Substitutions in an antibody Fv against a CesT family chaperone

The target was a CesT family type III secretion system chaperone from Gammaproteobacteria.

Target sequence: MNAQFEYLVKQVLLAIGLELEPTPEGLYIMEVDGKLDIYLSCHEEKWVLLYCELGEVNDESKILAATNLFGKEWPAHIIGQYEEKIIFWSQHCLDSLTPVELKSWLERFIQDAEGQLSELLAFDIGE

Starting Fv, numbered sequentially along each chain: VH: QVQLQESGAELMKPGASVKLSCKTSGYNFTSSKIEWLKQRPGHGLEWVGEIFPGTGNTKYNEKFKGRATFTADTSSNMAYMQLSSLTTEDSAIYYCARGSISDLRGLKYWGQGTSVTVSS VL: DIVMTQSPSSLSVSAGEKVTLSCKSSQSLSDDLPPLNYLAWYQQKPGQAPKLLIYGASVRASGVPDRFTGSGSGTDFTLTISSVQAEDLAVYYCQNRYYYPYTFGAGTKLELK

A model of the two together, with the target as the first chain:
Amino acid sequence: MNAQFEYLVKQVLLAIGLELEPTPEGLYIMEVDGKLDIYLSCHEEKWVLLYCELGEVNDESKILAATNLFGKEWPAHIIGQYEEKIIFWSQHCLDSLTPVELKSWLERFIQDAEGQLSELLAFDIGE
Amino acid sequence: QVQLQESGAELMKPGASVKLSCKTSGYNFTSSKIEWLKQRPGHGLEWVGEIFPGTGNTKYNEKFKGRATFTADTSSNMAYMQLSSLTTEDSAIYYCARGSISDLRGLKYWGQGTSVTVSS
Amino acid sequence: DIVMTQSPSSLSVSAGEKVTLSCKSSQSLSDDLPPLNYLAWYQQKPGQAPKLLIYGASVRASGVPDRFTGSGSGTDFTLTISSVQAEDLAVYYCQNRYYYPYTFGAGTKLELK
Repeated sequence: MNAQFEYLVKQVLLAIGLELEPTPEGLYIMEVDGKLDIYLSCHEEKWVLLYCELGEVNDESKILAATNLFGKEWPAHIIGQYEEKIIFWSQHCLDSLTPVELKSWLERFIQDAEGQLSELLAFDIGE
Repeated sequence: QVQLQESGAELMKPGASVKLSCKTSGYNFTSSKIEWLKQRPGHGLEWVGEIFPGTGNTKYNEKFKGRATFTADTSSNMAYMQLSSLTTEDSAIYYCARGSISDLRGLKYWGQGTSVTVSS
Repeated sequence: DIVMTQSPSSLSVSAGEKVTLSCKSSQSLSDDLPPLNYLAWYQQKPGQAPKLLIYGASVRASGVPDRFTGSGSGTDFTLTISSVQAEDLAVYYCQNRYYYPYTFGAGTKLELK
């Protein structure tokens, strides 16, 4: 468990008024609107990773993985496919990340993930 | 809130087919999986398989492949399991359950179970 | 198929005692990135559907009392009840959520003396 990472997350959780304990492995799992699980972890003591699953696709759903996230914001948010799952993820260097930046990034990541889920549901229902 | 209501008890003969239903409400039916489970008295729980109603994708436990068929009707929010070539070993309570998008969360919402009795 | 082995098969304890239930899998249920443990615990009382207690090996589902604690990784998992109460009489199942089929253990029956 990285102490700098734990400090950063603790500050953000206090700022948003959320009580959340990490897993023994140091992973934070945040449930959003009863539909999405947002994962927040530290990788190789260098990277902060935000990650969620948006649903399942069949083998023909490579079109759903096409990126429309040509954003001007850092870090970039990436949509892709891993096995049968639609994956939405982003990462940032731990050493240069502040609590204010993490909070802003987390809020933007959640907002963008919800937007992607809404687009996928609209296609599935036959918009 | 979220509810899964299963069909009533079934009394069947060996070799017949049965179709069990699971009516869902209180959530978006197309956005999460429906999983089917079997429980025989004294034998614990057995995963039969799953369907993702949004895409129609299915996965079956190999023990039931070829005999179990999952379908979903998104206009009525109904999931179905058909089990063919019944034997007395198929006598059990069958559950439908709903998970989240992520498999990590397990099965939070369960139907009340449907008893199937197969007697010779 | 991933085989889930639970022990003991049954357990009789006094109210207020600490109990530890074991669940072992024939294959690792853990990923490294993100570090997830694909193991769930359920409680089932007579005549009822199972109730989810723990997911991710260690995360309590909402509404589950603090006395229930899940732990473990890889192939070895435990469910601990820090102070058993009368309403905890049930059969406890662990379930592999790592890969199909999502197999269950045979269960551990908890009884009070």

All structures and binding effects described here were predicted by computation, and none was measured.

The first step was VL Y38F in CDR-L1, where the tyrosine grazed target E53. The variant was predicted to bind worse than the starting design, which was kept. It could not be placed reliably on the target, so a role for the lost hydroxyl near that glutamate remained a guess.

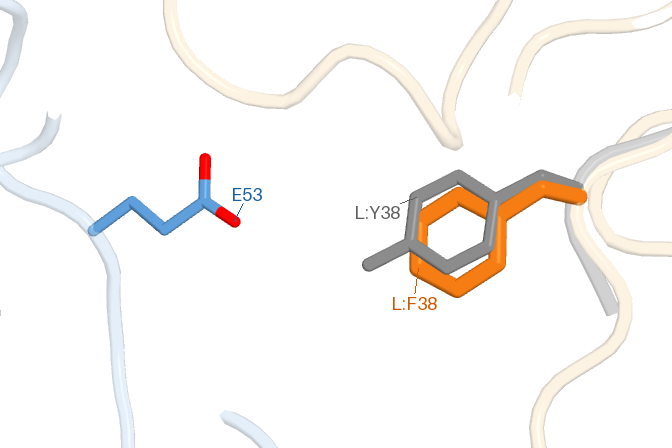
VL Y38F is overlaid on the earlier design's pose near target E53, with the old side chain gray, the new one orange and the target blue. Only one of the repeated predictions is pictured each time, with dashes for its possible hydrogen bonds; only those that persist from model to model count as bonds in the text.

Step 2 combined VH I101L in CDR-H3 with VL L36Y in CDR-L1. The isoleucine lay against target E53, L54 and L117, and the leucine against target L27 and Y39. Predicted engagement with the target faded, and both substitutions were dropped. No dependable pose emerged. Altered branching or the bulkier ring may have spoiled the packing, but their effects could not be separated.

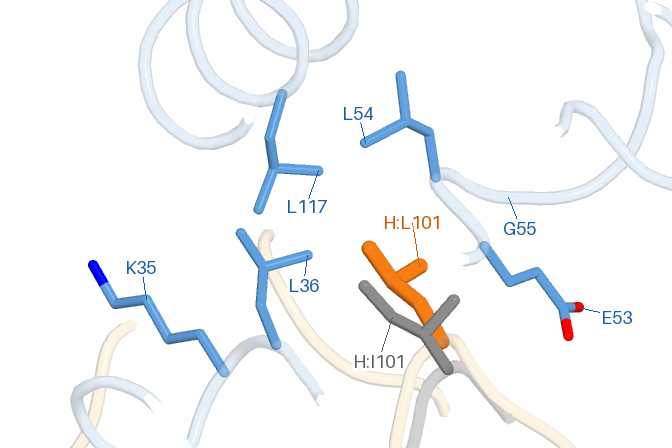
VH I101L is shown among target K35, L36, E53, L54, G55 and L117.

Step 3 was VH N57G in CDR-H2, at an asparagine in slight contact with target V57 and N58. With glycine in place, computed binding fell, and the starting design stayed. The pose was too uncertain to explain why, though glycine could have made the loop more flexible.

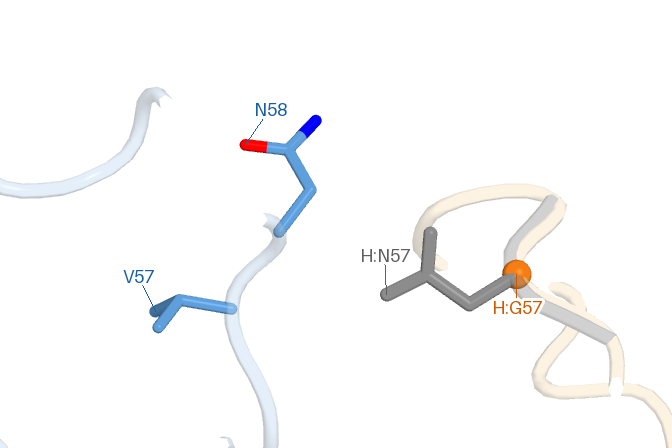
VH N57G is overlaid on the earlier design's pose beside target V57 and N58.

Step 4 tried VH S32N in CDR-H1, where the serine had no consistent contact with the target. The variant was predicted to bind better and became the best design so far. The asparagine only brushed target G34, while VH T55 in CDR-H2 gained packing against target D124. The longer polar side chain may have helped the loops settle a little differently.

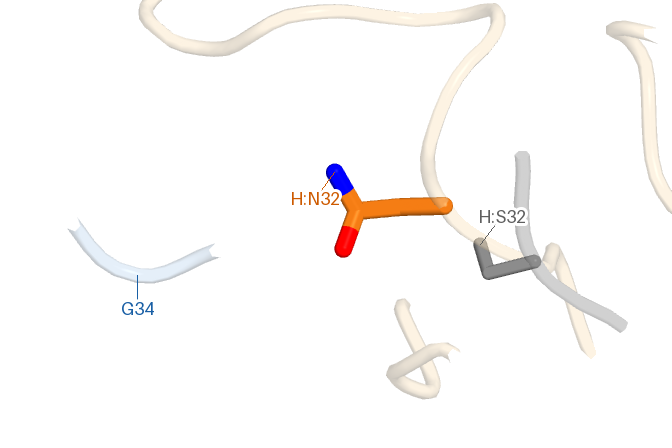
VH S32N is shown next to target G34.

Step 5 was VH R105D in CDR-H3. The arginine rested against target E31 and D37 and formed salt bridges with both. Modelled engagement faded sharply, so arginine was retained. The variant had no trustworthy pose, but trading a positive side chain for a short negative one probably cost the salt bridges and added repulsion.

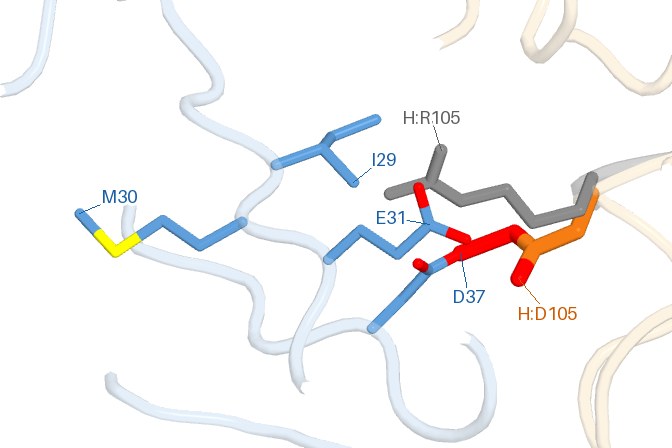
VH R105D is shown with target I29, M30, E31 and D37.

Step 6 paired VH K33V in CDR-H1 with VH S100K in CDR-H3. The original lysine formed a salt bridge with target E56, and the serine just reached target D37. With both substitutions in place, predicted binding fell steeply, and neither was kept. The modelled complex was unreliable. Losing the bridge to target E56 was a plausible cause, although neither change was tested alone.

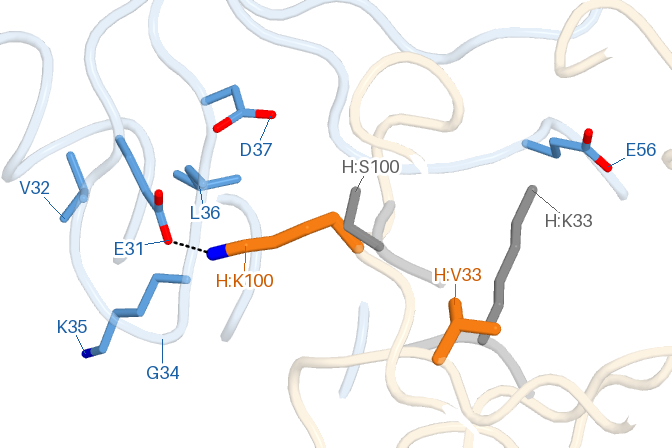
VH S100K and VH K33V are shown with target residues including E31, G34, D37 and E56.

Step 7 was VH E50I in CDR-H2, whose glutamate sat close to the like charge of target E56. The variant was predicted to bind about equally well and was not carried forward. The isoleucine made no lasting contact with the target. Perhaps the repulsion had cost little because VH K33 already paired with that target glutamate.

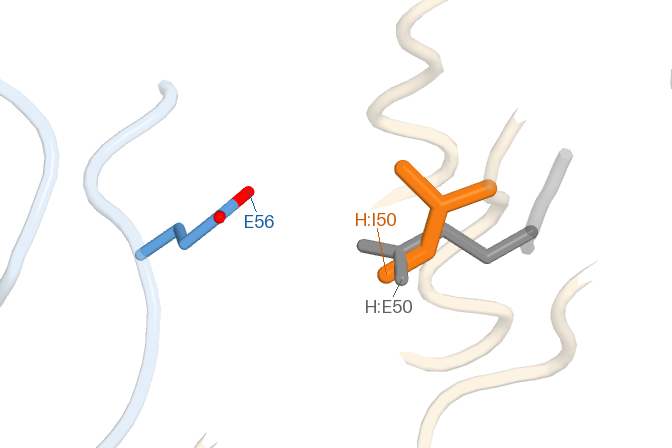
VH E50I is shown near target E56.

Step 8 introduced VH N28D in CDR-H1, where the asparagine had no stable partner on the target. Computed engagement intensified, and this variant, which also carried VH S32N, became the best design so far. The aspartate lay against target K35 and formed a salt bridge with it. VH S31 also met that lysine, and VL Y38 gained a hydrogen bond to target E53, although VH D103 now sat near that same acid. The new charge pair probably drove the gain, using a basic spot on a largely acidic surface.

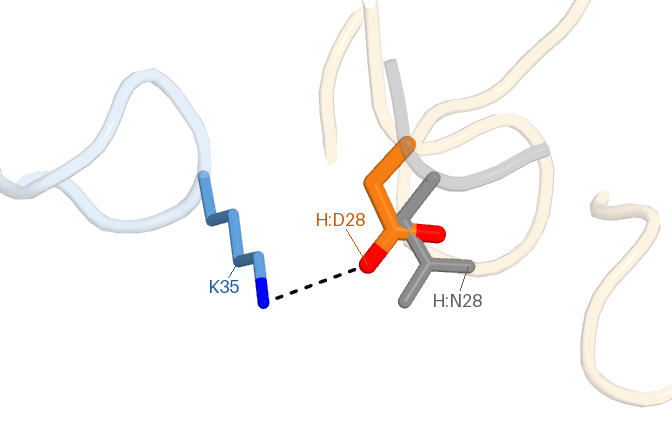
VH N28D is shown with target K35.

Step 9 was VL P35Y in CDR-L1, where the proline nestled against target E25 and L27. With tyrosine there, predicted binding fell a long way, and the proline stayed. The tyrosine still met target E25 but no longer L27, and the hydrogen bond from VL N37 to target E25 disappeared. Proline's compact, rigid ring likely held the loop in a shape that fitted this patch.

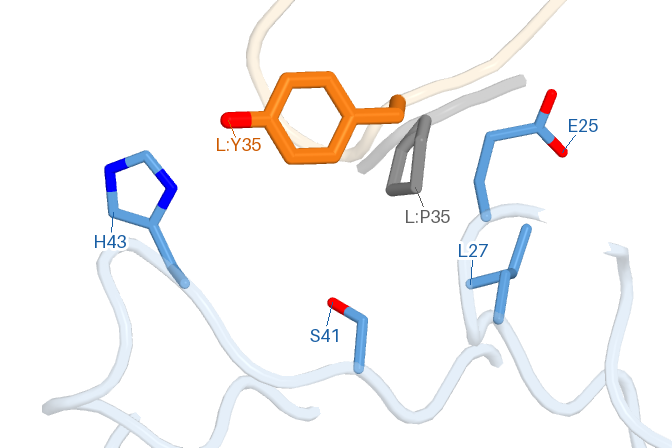
VL P35Y is shown with target E25, L27, S41 and H43.

Step 10 tried VH T30R in CDR-H1, at a threonine that skimmed target L121. The variant was expected to bind about as well as the best design so far and was not adopted. Arginine made the same glancing contact and found no salt bridge, which may explain why its charge added little.

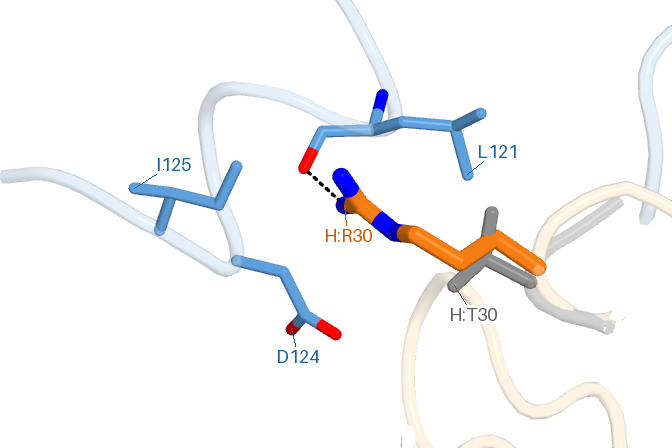
VH T30R is shown near target L121, D124 and I125.

Step 11 was VH R105G, at the CDR-H3 arginine that paired with target E31 and D37. Predicted engagement weakened greatly, and the substitution was discarded. No reliable pose was found. Since neutral glycine, like aspartate, carried a heavy penalty, losing the arginine's reach and positive charge seemed sufficient to do the damage, even without added repulsion.

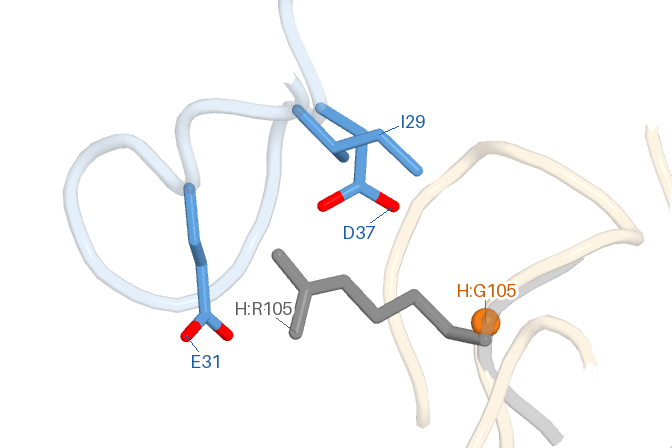
VH R105G is shown with target I29, E31 and D37.

Step 12 was VL P35L, replacing the CDR-L1 proline that lay on target E25 and L27. With leucine in place, modelled binding dropped sharply, and proline was again retained. Leucine kept only the contact with target E25. VL L33 came away from target L49, and VH D103 lost its salt bridge to target K85. VH D103 also moved clear of target E53, and VH N32 gained a hydrogen bond to the backbone of target G34, but these changes evidently did not compensate. Both replacements for proline had lost target L27, suggesting that loop shape mattered more than hydrophobic bulk.

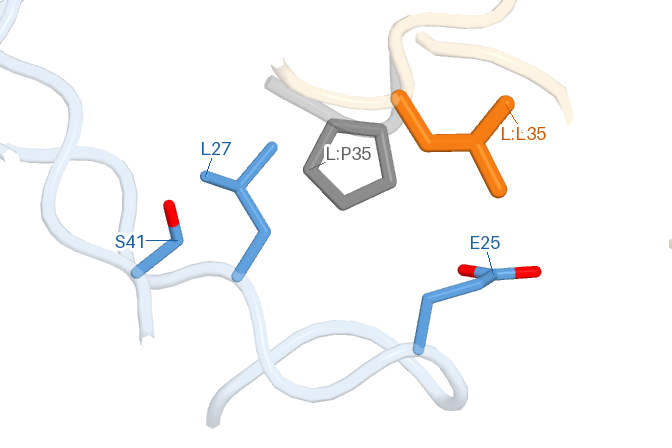
VL P35L is shown with target E25, L27 and S41.

Step 13 combined VH S100R in CDR-H3 with VL L36I in CDR-L1. The serine lightly touched target D37, and the leucine sat against target L27 and Y39. The variant was predicted to bind better and became the best design so far. The arginine packed against target E31 and G34, formed salt bridges with target E31 and D37, and hydrogen bonded to the backbone of target G34 and L36. The isoleucine kept only target Y39. Elsewhere, VH N32 gained a hydrogen bond to the backbone of target G34 and VH L104 reached target I29, while VH R105 gave up target E31 and VL Y38 lost its hydrogen bond to target E53.

Arginine's branched, charged tip can engage acids and backbone carbonyls together, which made it a plausible contributor, but no variant isolated either substitution. Lysine at VH 100 had been tried only alongside VH K33V, so the two basic residues could not be compared directly.

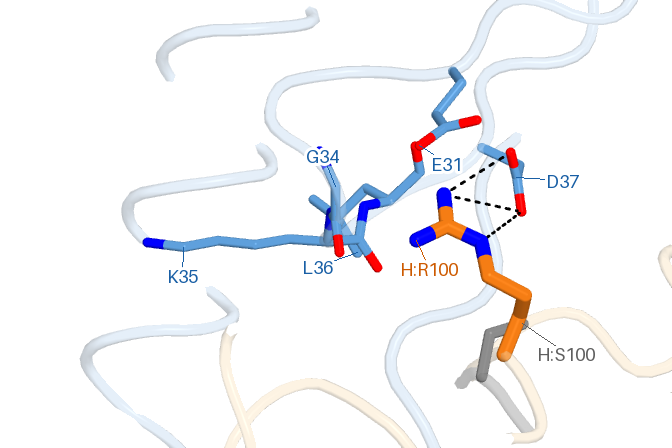
VH S100R is shown with target E31, G34, K35, L36 and D37.

Step 14 paired VH T30R with VH S31A in CDR-H1. The threonine grazed target L121, and the serine leaned on target K35. Computed engagement remained about steady, and neither substitution was kept. The arginine now packed against target I125, and the alanine preserved the contact with target K35. The serine hydroxyl seemed dispensable, though opposing effects could have cancelled.

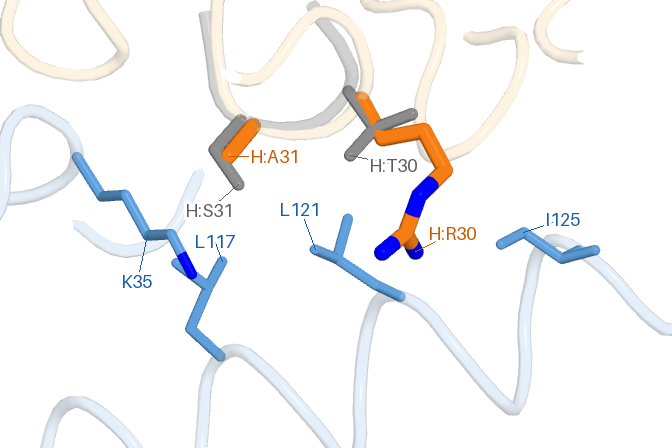
VH S31A and VH T30R are shown with target K35, L117, L121 and I125.

The best design overall came from step 13 and carried VH N28D, VH S32N, VH S100R and VL L36I. It was predicted to bind far better than the starting Fv, and its interface was modelled with confidence.

Final sequence: VH: QVQLQESGAELMKPGASVKLSCKTSGYDFTSNKIEWLKQRPGHGLEWVGEIFPGTGNTKYNEKFKGRATFTADTSSNMAYMQLSSLTTEDSAIYYCARGRISDLRGLKYWGQGTSVTVSS VL: DIVMTQSPSSLSVSAGEKVTLSCKSSQSLSDDLPPINYLAWYQQKPGQAPKLLIYGASVRASGVPDRFTGSGSGTDFTLTISSVQAEDLAVYYCQNRYYYPYTFGAGTKLELK

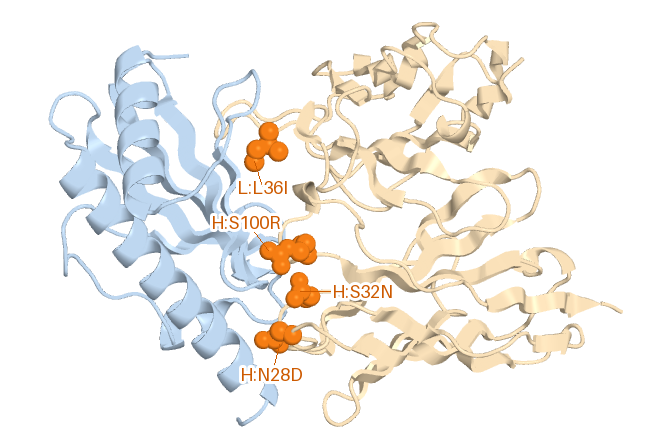
The final complex is shown with the target pale blue, the binder pale orange and the side chains that differ from the start as orange spheres.

Taken together, the predictions favored a binder that met this target's acidic surface with well-placed basic side chains: arginines at VH 100 and 105 for target E31 and D37, and lysines at VH 33 and 59 for target E56 and E84, respectively. The target's own lysines were matched by acids, K35 by VH D28 and K85 by VH D103. Asparagine was favored at VH 32, beside the backbone of target G34. Packing in the model came from aliphatic side chains, with VH I101 on target L54 and L117 and both VH L104 and VL I36 on target Y39, and from proline at VL 35 against target E25 and L27.

The predictions argued most strongly against replacing VH R105 or VL P35, and against VH K33V combined with VH S100K. They also disfavored VL Y38F, VH N57G, and VH I101L combined with VL L36Y, so even light contacts and conservative substitutions could matter. Adding a charge at VH 30 or removing one at VH 50 made little predicted difference. Charge appeared most useful where it could reach a specific partner on the target.